# Side-chain changes in a minibinder against a Nitrobacteraceae diguanylate cyclase

A surface rich in alanine and other aliphatic residues offers few side chains for hydrogen bonding, so a binder must match its shape while accommodating the charged groups around it. This is the problem posed by a largely helical site on a diguanylate cyclase from Nitrobacteraceae, whose sequence here may represent a single domain.

Target sequence: MLRDVTQRKLMQDELTALNGRLSQLATTDGLTELANRRTFDTFLRREYERHADISVLLLDIDYFKGYNDSMGHQAGDECLKRVAAVVAAATVNTAALSARYGGEEFAIILPGETEAEALIVAEAVRLGVRALKIPNAAARGYLSVSIGVSDRDARTPNEATLVGEADLALYEAKRQGRDRVVAYSALPHEYFDNGLIQHG

Starting 88-residue minibinder: MSKSLERLLERAESIKDAFLKFVKEGPDDLSKEDVEEIVDGISNFTDKLEDLIENSESPEDFVEAFNESDFGYSDDQLIKIYNKLKGD

Co-folded model of the target and the binder:
Amino acid sequence: MLRDVTQRKLMQDELTALNGRLSQLATTDGLTELANRRTFDTFLRREYERHADISVLLLDIDYFKGYNDSMGHQAGDECLKRVAAVVAAATVNTAALSARYGGEEFAIILPGETEAEALIVAEAVRLGVRALKIPNAAARGYLSVSIGVSDRDARTPNEATLVGEADLALYEAKRQGRDRVVAYSALPHEYFDNGLIQHG
Amino acid sequence: MSKSLERLLERAESIKDAFLKFVKEGPDDLSKEDVEEIVDGISNFTDKLEDLIENSESPEDFVEAFNESDFGYSDDQLIKIYNKLKGD
């Protein structure tokens, strides 16, 4: 009797642990432990339907290929983990989701938050990465990130548009010289006049 | 103080608190010194922003004064930020 109860408990604990590990593999990035791209997409789709205000940040590490080329991939992996820690800290104990969106790309979903609130989150992350003081010869200075911000407004038709708008803002942040935050709403007039945004 | 500026400053305080809690409860990837510098950076940014929003009389004055702080925003971004934060 006691041995049977103990063995059943051990098996139940192992199944719970296995299910927990499978869930983590399906939802998180193995290097950074942030949400993965799939979880980002699912979370955004759900929260977009639930909130009138919602914002997205897309982030790229500036000159990261050059950093990897000069310092090696192990240093690059450590750099990714340190940047991810800044991103996670900026969103801890909130409704936000932080994700590794690509190899050197991170993303944040801010349900129920406006552009103004998203800008301060973005600036906190940008300053946080700078404060790590990771030398990057390719940048001729310290490691930095560029950040694009979008928020839902009345004309935003769906969640995919919100991501596309953040991506355009991120592109502009890089074009302006990197190490900065750009909001989609602040894109230069040329984006709207030359057709870059007319389909997006 | 406009409502938009007030919300932004409250959000900034929340973020600073989150970083401080992250050091106590999170992974050991950020040192206490890293977090203190991040918190100081956020404070410097928001103090400058608040001061300039409250004391500038035009978007152009705001842009000129803000650019002296070397935060890397374009003039167009700064004009839109000013109008949003001043006009609430």

All structures and outcomes described here are computed, and none comes from an experiment. Each step modifies the parent sequence, meaning the best design up to that point, and is compared with it.

## 1. F45D/S74A

The paired change F45D/S74A is disfavored by the calculation. Phe45, in binder helix 2, lies against target Ile120 and Glu123. Aspartate gives up that packing and brings a negative charge near Glu123, a likely source of the penalty, although the changes are not separated. Binder loop residue 74 only grazes target Gln176 as serine or alanine. The parent sequence stands.

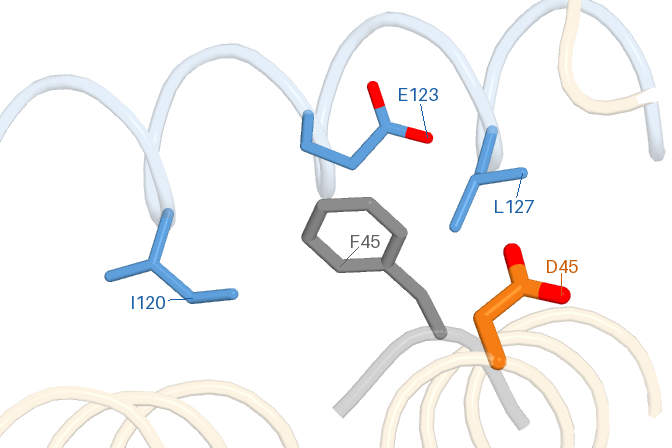
F45D beside target Ile120, Glu123 and Leu127, with the old side chain in gray, the new one in orange and target residues in blue. These views use one predicted model apiece and draw its polar contacts as dashes; a bond that most other predictions lack is treated as absent in the text.

## 2. F45L

F45L is computed to be about neutral and is not adopted. Leucine covers target Ile120 and Glu123 as phenylalanine does, suggesting that a nonpolar side chain suffices here without an aromatic ring.

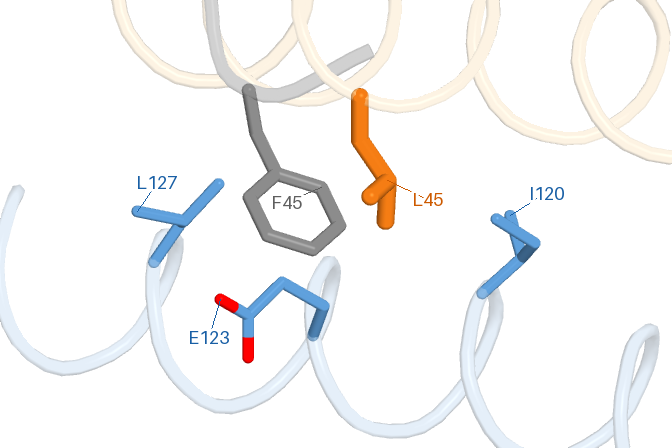
F45L with target Ile120, Glu123 and Leu127.

## 3. I38Q

The calculation strongly disfavors I38Q, which is discarded. Ile38, in binder helix 2, rests on target Gly128, where the absence of a side chain exposes the helix backbone. The variant cannot be placed reliably on the target, so its contacts are unknown. A long, flexible amide may fit poorly in so close an approach.

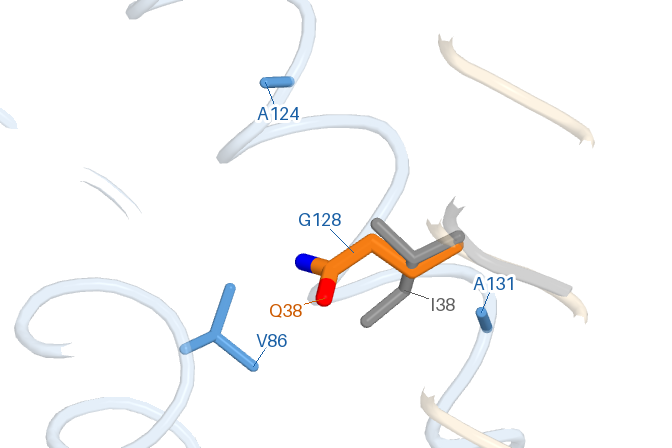
I38Q with target Val86, Ala124, Gly128 and Ala131.

## 4. A18S

A18S is favored by the calculation and enters the parent sequence. Both alanine and serine at this position in binder helix 1 make only marginal contact with target Ala89 and Val92. Serine adds a hydroxyl with little bulk, but the contacts at this step do not explain the gain.

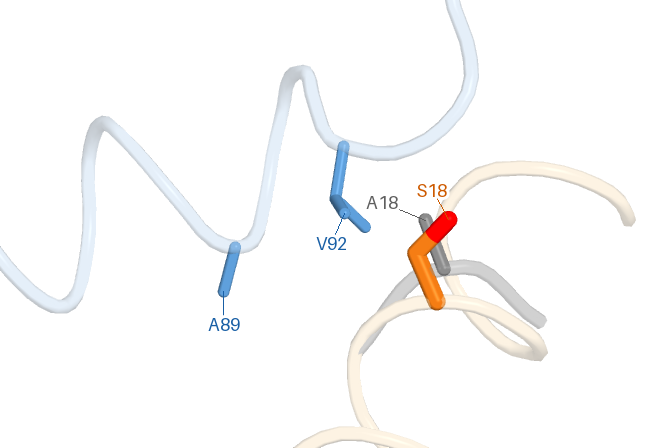
A18S near target Ala89 and Val92.

## 5. F22L/I42V

Together, F22L/I42V are computed to be unfavorable, and neither is kept. In binder helix 1, Phe22 spans target Ala85 and Ala89, whereas leucine reaches only Ala89. In helix 2, valine preserves the contact of Ile42 with target Ala124. Trimming both side chains may leave the interface less well filled, despite added packing earlier in helix 1, but the cost cannot be assigned to either.

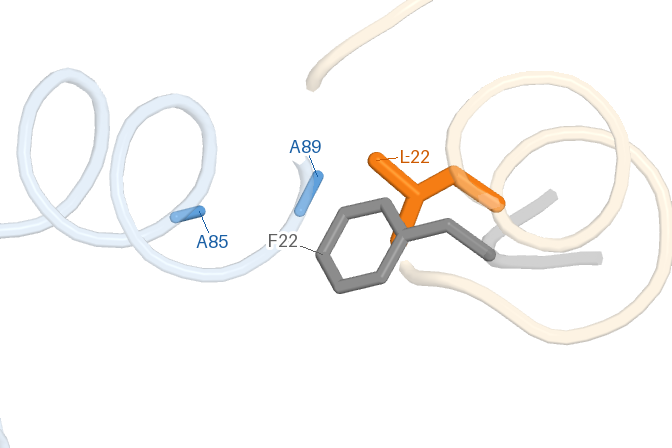
F22L with target Ala85 and Ala89.

## 6. I15K

I15K is disfavored, and the parent sequence is retained. Ile15, in binder helix 1, sits on a nonpolar patch formed by target Ile120, Val121 and Ala124. Lysine hydrogen-bonds to the backbone of target Ala90 but touches only Val121 within the patch. The new bond probably cannot repay the lost packing and the partial burial of a charge.

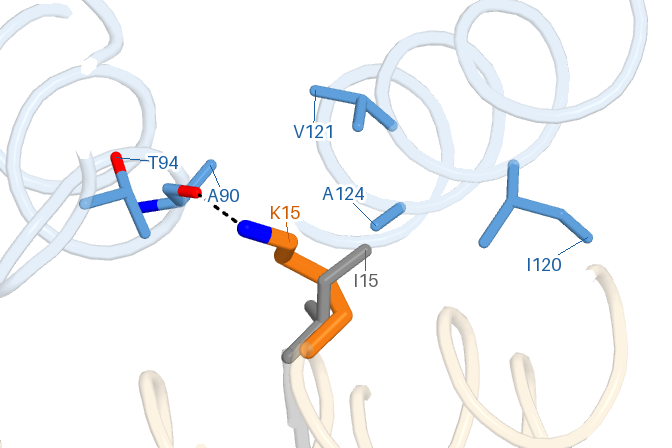
I15K among target Ala90, Thr94, Ile120, Val121 and Ala124.

## 7. R7N

The change R7N is computed to be unfavorable and is dropped. Arg7, early in binder helix 1, forms a salt bridge with target Glu117. The shorter, neutral asparagine finds no lasting partner, which suggests that the charge pair contributes to the modelled interface.

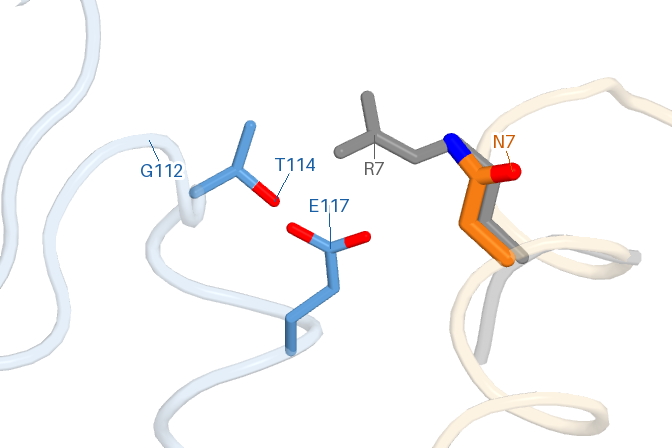
R7N near target Gly112, Thr114 and Glu117.

## 8. F19L

F19L is strongly disfavored by the calculation, so phenylalanine stays. From binder helix 1, its ring covers target Val86, Ala89 and Ala90, while leucine retains only Ala89. Binder Arg11 and Ala12 also lose target Ile120, and binder Ile15 loses target Ala124. The broad ring thus appears to help seat much of the helix.

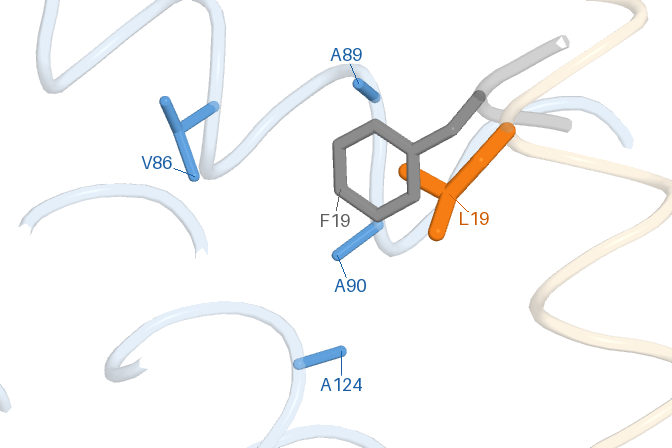
F19L with target Val86, Ala89, Ala90 and Ala124.

## 9. F19A/Q77E

The calculation disfavors F19A/Q77E, and the pair is set aside. The binder shifts on the target, with its Ala19 leaving the phenylalanine site and merely brushing target Ala131 and Leu132. In binder helix 4, Gln77 hydrogen-bonds to the backbone of target Val181; glutamate, which lacks an amide donor, loses that bond and lies against target Leu119 and Ala186. Either loss could matter. The contacts do not explain why the penalty is milder than for F19L.

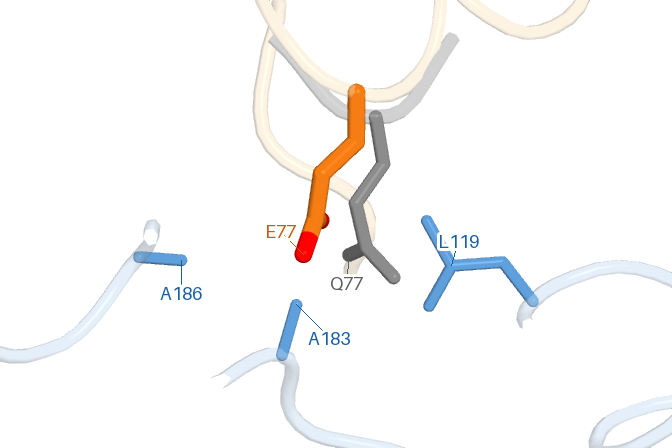
Q77E with target Leu119, Ala183 and Ala186, the old binder being superimposed on the new pose.

## 10. F22Y

F22Y is computed to be favorable and is carried forward. The binder's ring moves from target Ala85 and Ala89 to Ala88 and Ala89. Tyrosine keeps a flat face over these methyl groups and may fit them better; no hydrogen bond from its hydroxyl to the target is evident.

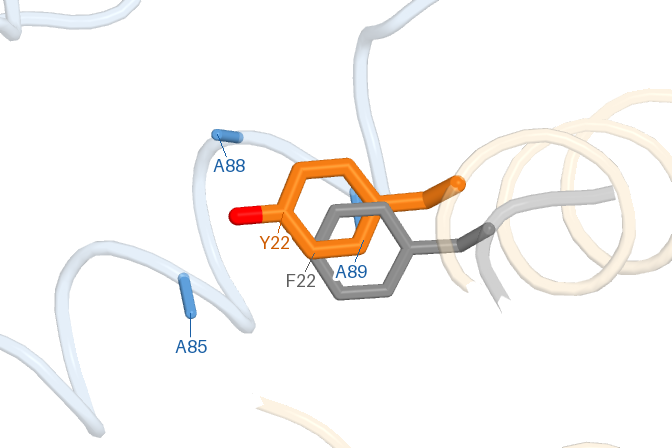
F22Y with target Ala85, Ala88 and Ala89.

## 11. S18N/I38Y

The combination S18N/I38Y is computed to be strongly unfavorable and is not retained. In the current parent sequence, binder Ser18 hydrogen-bonds to the backbone of target Val92, and asparagine keeps this bond while adding packing. Binder Ile38 meets target Gly128 and Ala131, whereas tyrosine meets Ala124 and Gly128. Binder Arg11 and Ala12 also lose packing. The large ring may pry the helices apart, though a cost from asparagine cannot be excluded.

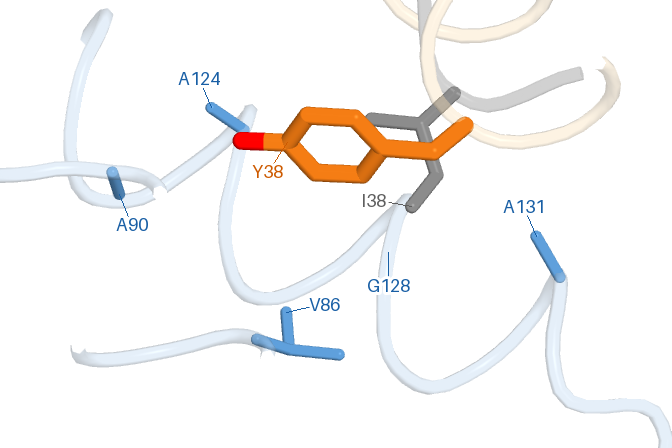
I38Y among target Val86, Ala90, Ala124, Gly128 and Ala131.

## 12. D76R

The calculation favors D76R, which joins the parent sequence. Asp76, in binder helix 4, scarcely reaches target Ala186. Arginine hydrogen-bonds to the backbone of that residue and lies along it and target Pro188. Its length and donor groups plausibly suit a loop with accessible carbonyls.

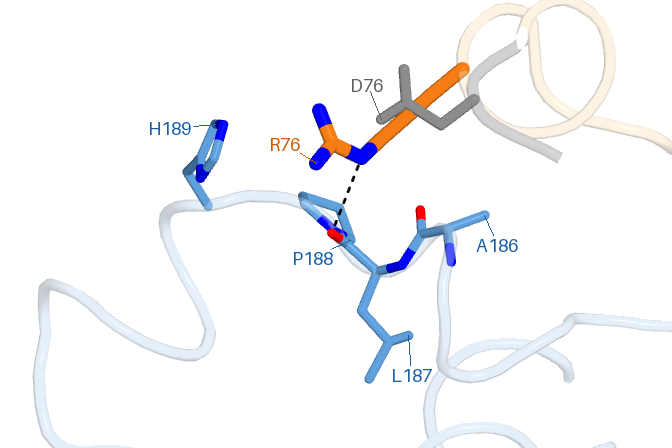
D76R beside target Ala186, Leu187, Pro188 and His189.

## 13. I38T/I81L

I38T/I81L is favored by the calculation, and both changes are kept. Binder Thr38 maintains the contact with target Gly128, while residue 81 in binder helix 4 remains at the fringe of target Leu119. Binder Tyr22 gains contact with target Val92. Threonine is compact and β-branched like isoleucine, which may explain why it is accommodated where glutamine is not, but neither change can be credited alone.

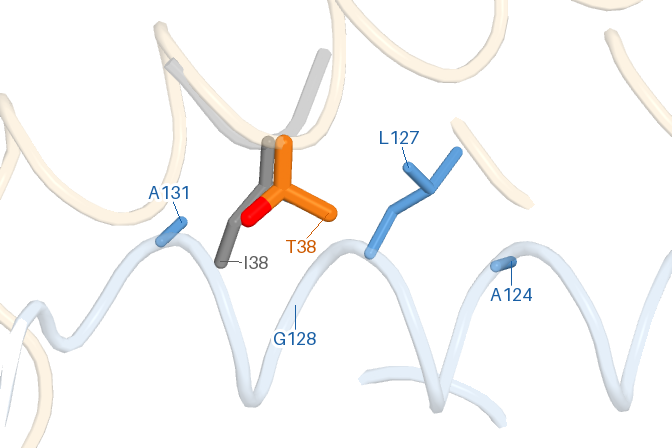
I38T with target Ala124, Leu127, Gly128 and Ala131.

## 14. D34Q

D34Q makes essentially no computed difference, and the parent sequence keeps aspartate. In binder helix 2, glutamine preserves packing against target Leu132 but forfeits the salt bridge to target Arg82. That charge pair seems dispensable in this setting.

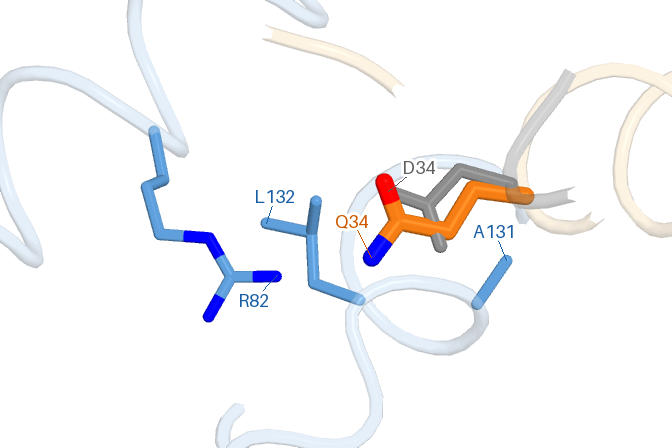
D34Q near target Arg82, Ala131 and Leu132.

## 15. I15H

I15H is computed to be unfavorable and is discarded. Like lysine, histidine bonds to the backbone of target Ala90 and keeps Val121 while losing Ile120 and Ala124. Binder Ser18 and Phe19 gain hydrogen bonds to the backbone of target Ala89, but binder Arg11 and Ala12 lose target Ile120. Added polar contacts again appear to be a poor exchange for nonpolar packing here.

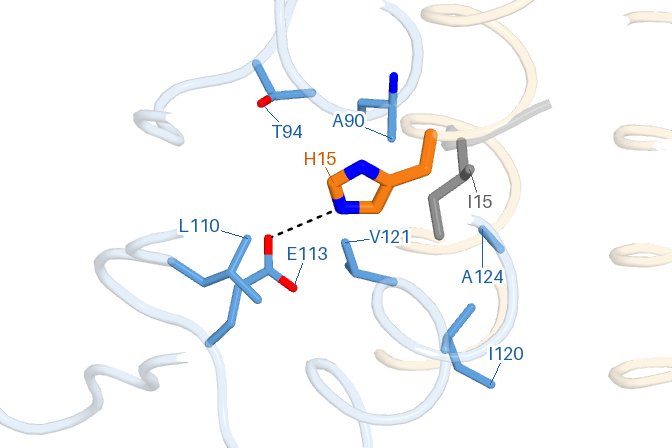
I15H among target Ala90, Thr94, Ile120, Val121 and Ala124.

## 16. K24A

The calculation is indifferent to K24A, which is not adopted. Neither lysine nor alanine at this position in binder helix 1 makes persistent contact with the target, consistent with the lack of effect.

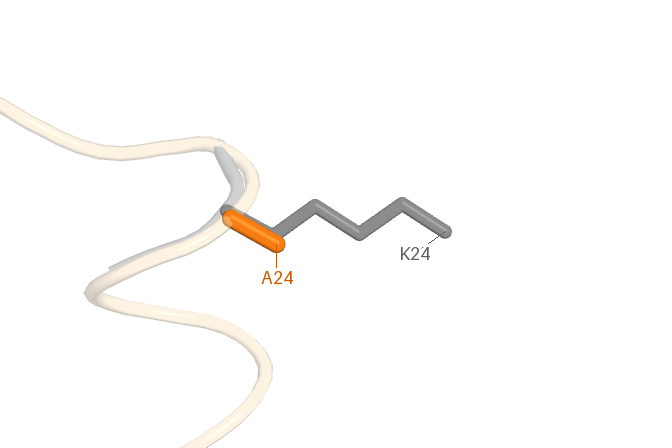
K24A, with no target residue near enough to be drawn.

## 17. K80S

K80S is roughly neutral in the calculation, so lysine remains. Lys80, in binder helix 4, lies against target Ser185 and Ala186, whereas serine only skims Ser185. A new salt bridge between binder Lys84 and target Glu115 may offset the loss.

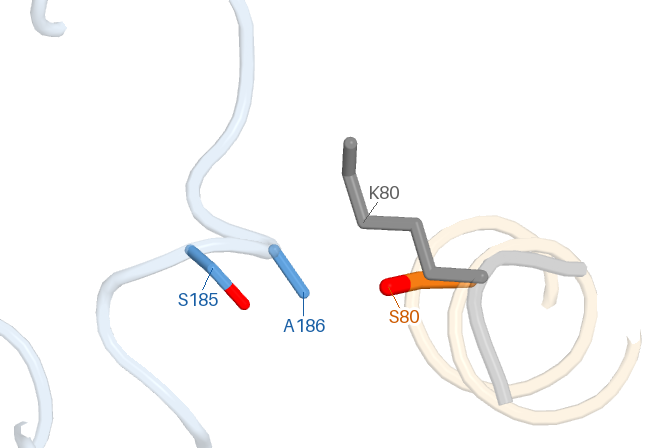
K80S beside target Ser185 and Ala186.

## 18. S18A

The reversion S18A is computed to be about neutral, and serine is retained. Alanine gives up the hydrogen bond to the backbone of target Val92 and lightly touches target Ala89, Ala90 and Val92. The advantage of serine in step 4 may therefore depend on the surrounding sequence, and the bond does not appear essential.

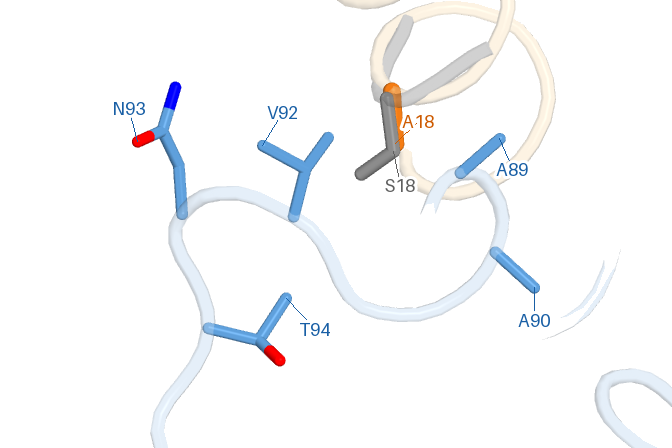
S18A with target Ala89, Ala90, Val92, Asn93 and Thr94.

## The resulting design

The best design carries A18S/F22Y/I38T/D76R/I81L. It is strongly favored over the starting design by the calculation, and its interface is predicted with confidence.

Final sequence: MSKSLERLLERAESIKDSFLKYVKEGPDDLSKEDVEETVDGISNFTDKLEDLIENSESPEDFVEAFNESDFGYSDRQLIKLYNKLKGD

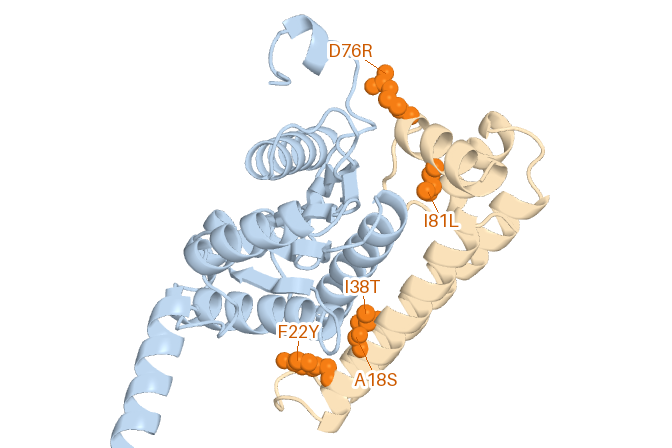
The final complex, with the target in pale blue, the binder in pale orange and side chains that differ from the start as orange spheres.

## What the target asks of a binder

The predictions favor a closely fitted nonpolar center, with binder Ile15 on target Ile120, Val121 and Ala124, and binder Phe19 across target Val86, Ala89 and Ala90. Binder position 22 does best with tyrosine, and position 45 accepts phenylalanine or leucine. Opposite target Gly128, binder position 38 appears to need a compact, β-branched residue such as threonine or isoleucine.

Around this center, the predictions favor long hydrogen-bond donors: binder Arg7 pairs with target Glu117, and binder Arg76 reaches the target loop backbone, at Leu187 in the final model. Binder Gln77 also bonds to the target backbone, though its contribution is not isolated. Binder positions 24, 34 and 80 tolerate the changes tried, and position 18 accepts serine or alanine in the final context.

The calculations argue against lysine or histidine at binder position 15, loss of the ring at 19, long or bulky residues at 38, and probably an acid at 45 facing target Glu123. At the center of this site, they favor preserving nonpolar packing over trading it for new hydrogen bonds.